# Molecular recognition of an SMI1/KNR4 family protein by a minibinder

The surface covered by this 69-residue minibinder consists mostly of loops, in which acidic and polar side chains lie among aromatic rings. It belongs to an SMI1/KNR4 family protein from Bacteroidota, and the binder meets it with two helices and their connecting loop.

Target sequence: MLSEKIVNYLKDEPQLLAENKEIYRSALKKNGFDEKSEFVEFATTYGTEFNGSEGFMFNVVRDLLDDSSTGVNYNMHNKQNVPLNLISLLDDTTYAFLLYNKEDGSVILVEDGNVEKVIKGNYDKKWNSFNEFLEEFFEIA

Starting binder: SEREEIIAFLKALIKALQKILFLARRQAIKDHGYGYDQDTDYDPEVRRVRNALIPIMYEAKARIEALNA

Folding the sequences together gives this model.
Amino acid sequence: MLSEKIVNYLKDEPQLLAENKEIYRSALKKNGFDEKSEFVEFATTYGTEFNGSEGFMFNVVRDLLDDSSTGVNYNMHNKQNVPLNLISLLDDTTYAFLLYNKEDGSVILVEDGNVEKVIKGNYDKKWNSFNEFLEEFFEIA
Amino acid sequence: SEREEIIAFLKALIKALQKILFLARRQAIKDHGYGYDQDTDYDPEVRRVRNALIPIMYEAKARIEALNA
């Protein structure tokens, strides 16, 4: 469940229309996300791009729906051999890896874009939950 | 070092350009009532900004990669 701080920070943001919430929820379920996770709540509620401390966080669900060679996550998994449980929160204009782990809800940052560090499970920074990541990303006091 | 300073500048440049594109997309949503799940890249103003900025971001990224090689 998204924290009260995050919900309050986003209170004036428009939300996804009901019909699109179901499309996004179905796509995330098909891609193995925990339907009760903070990430799924966030992505199906707001479903858009946000700017923050690590640049902008792109529309992950739209990327997952682009299951082709133009998709960021498709290329990361199929061409760079990053484990399937790690999901990019950033588009291909960024240098870093900022990766959500759908198995445990954590987020990692690999600042130098080193795919070998990612594959070995190394990182420069880790947030233990998506709530913790969002509070820092949005710079919520 | 000068190399590290150039890399820091290029990373900051990418983040600044990403913010400009983000603000352009948010303005388009505000001006036209797009849904947040819509691909605003089809908006003429957003497309113009995107076409100007994305090549610069790719060049900066490639330069960082070359400096780290």

Structures and outcomes alike are computed, not measured, with each substitution's effect inferred from the modelled interface. Every candidate is made from, and compared with, the current lead, initially the starting binder. All substitutions are in the binder.

## 1. K61F

The binder bearing K61F is predicted to engage the target less tightly than the current lead does. In helix 2, K61 packs against target T94 and hydrogen-bonds to the backbone of D92 and T94. Phenylalanine cannot donate those bonds, which may explain why the candidate has no reliable placement.

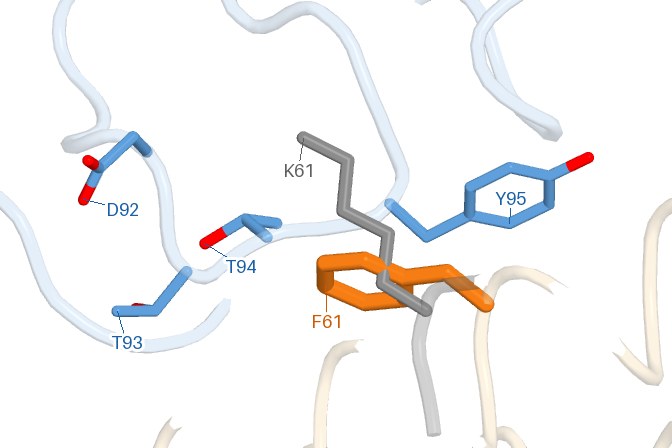
K61F near target D92 and T94, with the old side chain gray, the new one orange and target residues blue. Here and below, any dashes link polar atoms that lie close in one sampled model; the text follows the consensus of the predictions, so the two can differ.

## 2. R26N

With R26N, predicted association is disfavored relative to the current lead. R26, in helix 1, forms a salt bridge with target E13, bonds to the E49 backbone and rests against F50. The shorter, neutral asparagine only grazes E13. New contacts from binder I29 to target P14 and binder D41 to target R62 apparently do not compensate.

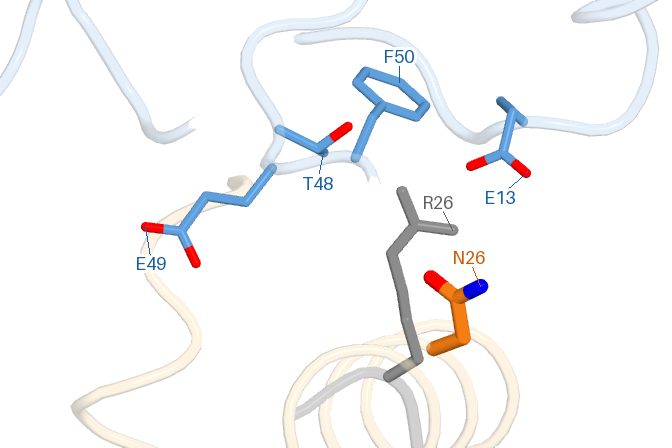
R26N beside target E13, E49 and F50.

## 3. Q18V and I54N

Together, Q18V and I54N cause a large predicted loss of affinity. Q18, in helix 1, lies against target F56 and hydrogen-bonds to T93, which I54 in helix 2 only brushes. The candidate finds no dependable pose. Valine's inability to hydrogen-bond is a plausible cause, but the substitutions cannot be separated.

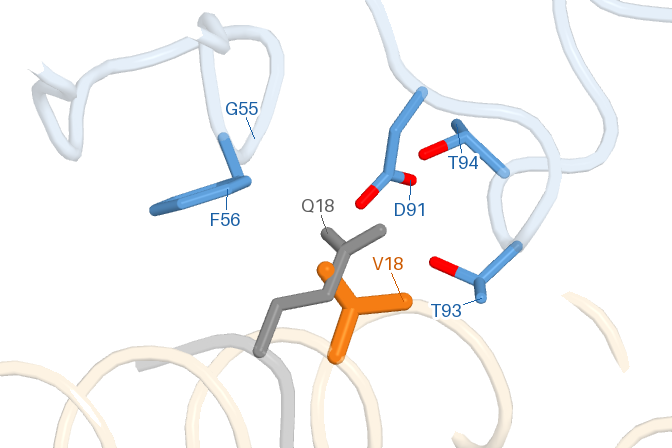
Q18V near target F56 and T93.

## 4. F22Q and K61D

The binder bearing F22Q and K61D is expected to engage far less tightly than the current lead, and its placement is uncertain. Helix 1 loses the F22 ring that covers target E49, F50 and N51. Meanwhile, aspartate replaces the K61 hydrogen-bond donor with a negative charge near target D92. Either could be damaging.

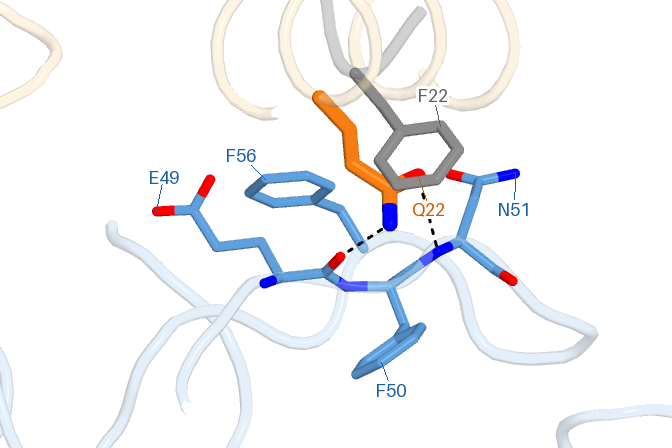
F22Q beside target E49, F50 and N51.

## 5. R26L

For the binder carrying R26L, computed association is disfavored, and no trustworthy pose emerges. Leucine offers a nonpolar surface but cannot pair with target E13 or bond to the E49 backbone. Taken with R26N, this suggests that the site needs arginine's reach and positive charge.

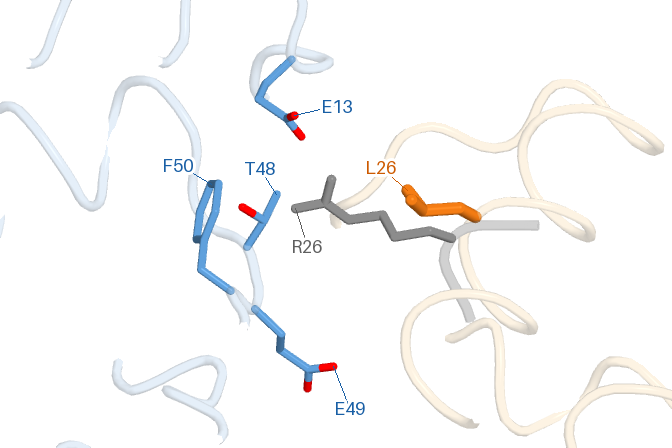
R26L near target E13, E49 and F50.

## 6. Q18I and D37I

The Q18I and D37I pair sharply reduces predicted affinity. Binder loop residue D37 packs against target L16, hydrogen-bonds to N20 and shares a backbone hydrogen bond with R62. The two isoleucines remove polar side chains facing target T93 and N20. With no settled pose, neither can be singled out.

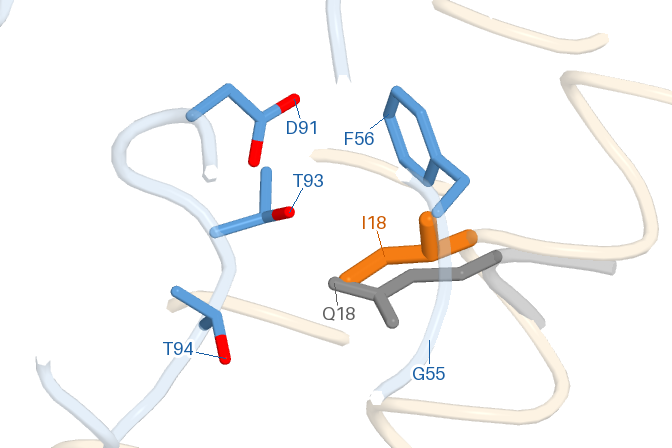
Q18I near target F56 and T93, with the variant laid onto the earlier design's pose.

## 7. Y58Q

The binder bearing Y58Q is modelled to engage less tightly than the current lead. Y58, in helix 2, packs against target D92 and T93 and hydrogen-bonds to D92. Glutamine makes no lasting contact, and binder K61 loses its bond to the D92 backbone, although helix 1 gains some packing. A ring here may help seat this target loop.

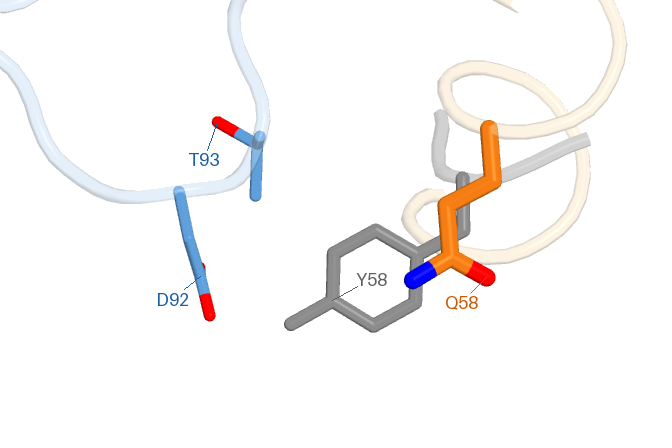
Y58Q beside target D92 and T93.

## 8. Y58H and I64F

With Y58H and I64F, predicted association is favored, and this candidate becomes the current lead. Histidine keeps a ring against target T93, without tyrosine's D92 contacts in this model. Farther along helix 2, F64 retains isoleucine's packing on target Y95 and also reaches D112. That broader coverage could explain the gain, though neither substitution is tested alone.

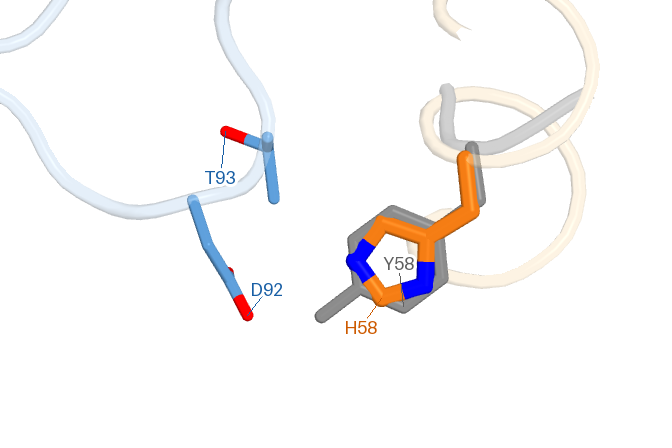
Y58H next to target D92 and T93.

## 9. K11M and F22I

Combining K11M and F22I greatly reduces predicted affinity. In the current lead, helix 1 residue K11 lies against target Y95 and pairs with E111, while F22 spans target E49, F50, N51 and F56. The candidate cannot be placed with confidence. Branched isoleucine may be a poor replacement for a flat ring, but a charge is lost too.

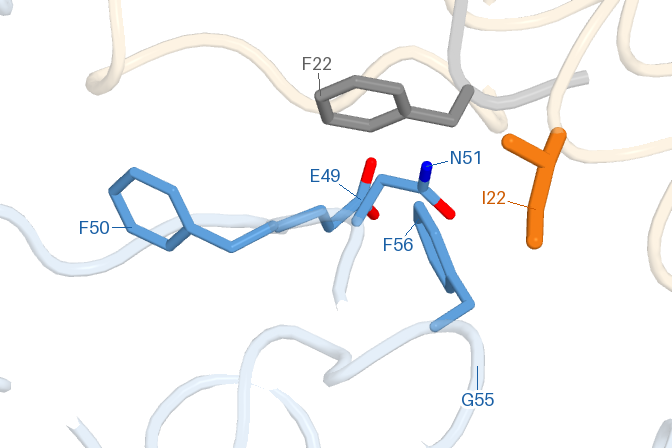
F22I among target E49, F50, N51 and F56.

## 10. Y36A

The binder bearing Y36A is predicted to engage more tightly and becomes the current lead. In the binder's loop, Y36 packs only against target P14. Alanine keeps that contact and adds packing on Q15 and a backbone hydrogen bond with T48. Removing the bulky ring probably lets the loop settle closer.

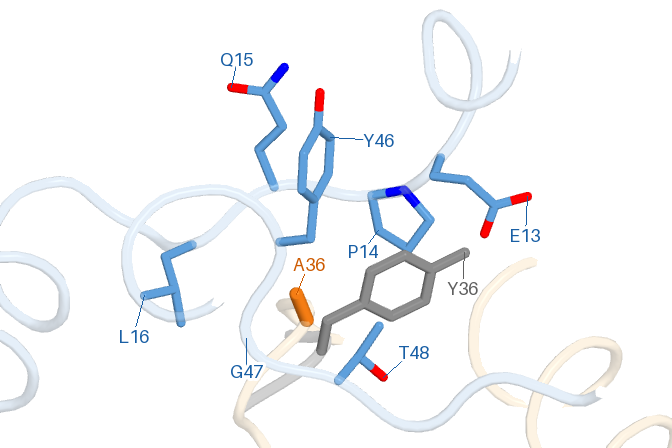
Y36A near target P14, Q15 and T48.

## 11. K11R

For the binder carrying K11R, computed association is disfavored. Arginine packs against target Y95 and hydrogen-bonds to it, but lacks lysine's salt bridge to E111. Binder D37 also loses contact with target Y24. Conserving charge does not conserve geometry, although these contacts do not establish the cause.

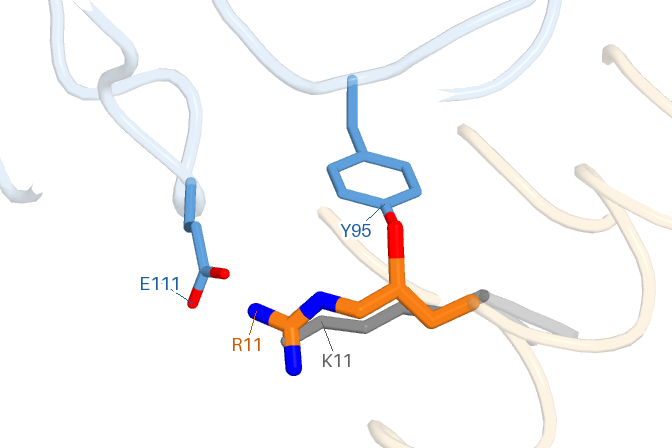
K11R beside target Y95 and E111.

## 12. R25K and H58Y

Together, R25K and the reversion H58Y strongly enhance predicted affinity, and both pass into the current lead. In helix 1, R25 by now only skims target E49 and F56, whereas K25 forms a salt bridge with E49 and packs against F56. Y58 makes the same D92 and T93 contacts that H58 makes in the preceding lead.

Elsewhere, binder I14 and R26 gain packing on target T94 and P14, respectively, while binder F22 leaves E49. Binder A36 trades its T48 bond for a backbone-to-backbone bond with target Q15. The contacts point toward K25, but its contribution is not isolated.

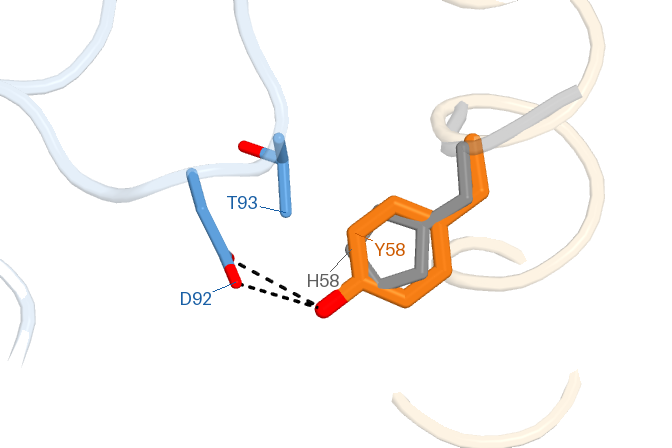
H58Y beside target D92 and T93.

## 13. K11M

The binder bearing K11M is expected to engage about as tightly as the current lead, which is retained. Methionine packs against target Y95 and E111 without a salt bridge, and binder K25 comes near the like-charged target R62. The E111 charge pair thus seems dispensable, and a slender side chain may matter more. This casts suspicion on F22I in candidate 9, albeit in a different background.

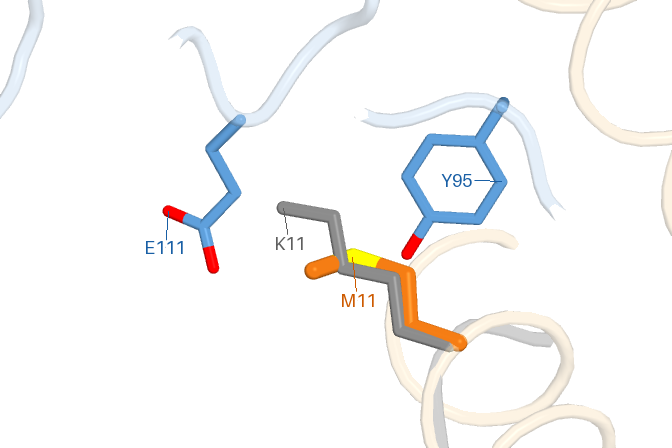
K11M near target Y95 and E111.

## 14. Q18F and K61L

With Q18F and K61L, predicted association is strongly disfavored, and no credible pose is found. Q18 now bonds to both target T93 and the F56 backbone, while K61 bonds to the D92 and T94 backbone. Neither nonpolar replacement can supply these hydrogen bonds, so both may contribute.

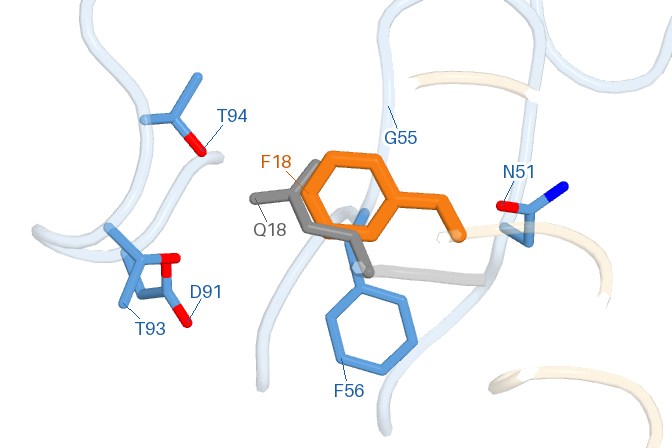
Q18F near target F56, T93 and T94.

## 15. K19D

K19D causes a large drop in predicted affinity. In helix 1, lysine packs against target N51, whereas aspartate hydrogen-bonds to it. Binder K15 loses its contacts with target S53 and E54, bonding to the G52 backbone instead, and binder Q18 loses its bond to the F56 backbone. A short, negative side chain may unsettle this acidic stretch.

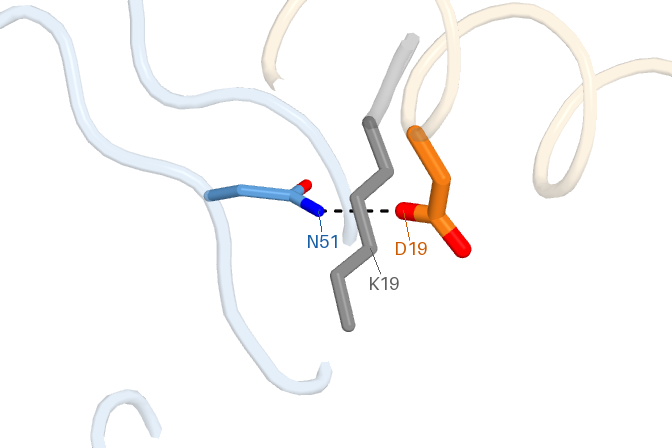
K19D beside target N51.

## 16. Q18Y

The binder bearing Q18Y is predicted to engage far less tightly than the current lead. Tyrosine still packs against target F56 and adds packing and a hydrogen bond at D91, but forfeits glutamine's bonds to T93 and the F56 backbone. Binder I14 and K15 lose contacts too, despite gains elsewhere. Every replacement tried here removes the amide, which appears specifically suited to bridging the two target loops.

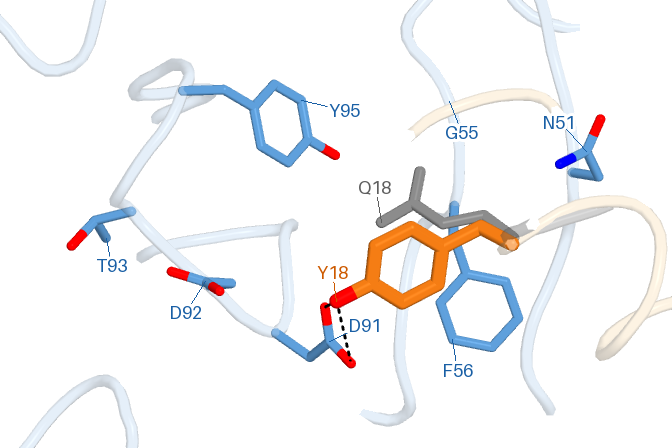
Q18Y among target F56, D91 and T93.

## What the target asks of a binder

Candidate 12 is the best design overall. It carries R25K, Y36A and I64F, has a confidently modelled interface, and is predicted to bind far better than the starting binder.

Final binder: SEREEIIAFLKALIKALQKILFLAKRQAIKDHGYGADQDTDYDPEVRRVRNALIPIMYEAKARFEALNA

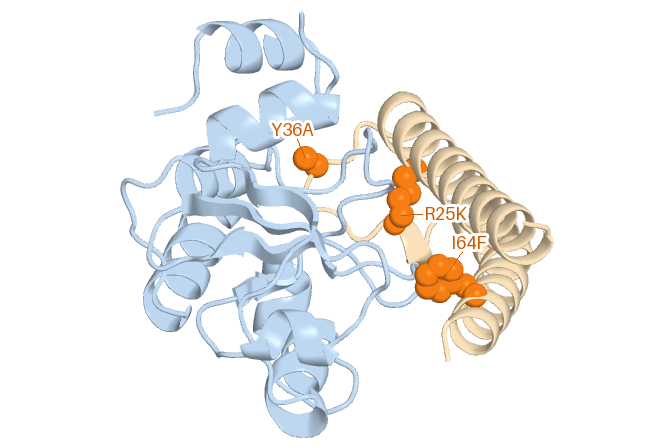
The final complex, with the target pale blue, the binder pale orange and side chains that differ from the start as orange spheres.

The predictions favor hydrogen-bond donors that reach the target's loop backbones: binder Q18 between F56 and T93, K61 at D92 and T94, and R26 at E49, paired also with E13. They favor a ring at binder position 58, against target T93, and a small residue at 36, beside target P14. Binder K25, F22, D37 and F64 look useful, though the evidence comes only from paired substitutions. Position 11 accepts lysine or methionine better than arginine.

The changes to avoid, by these predictions, are an acid at binder position 19, bulk at 36, and any replacement that strips the amide from 18 or the long, basic side chain from 26 or 61.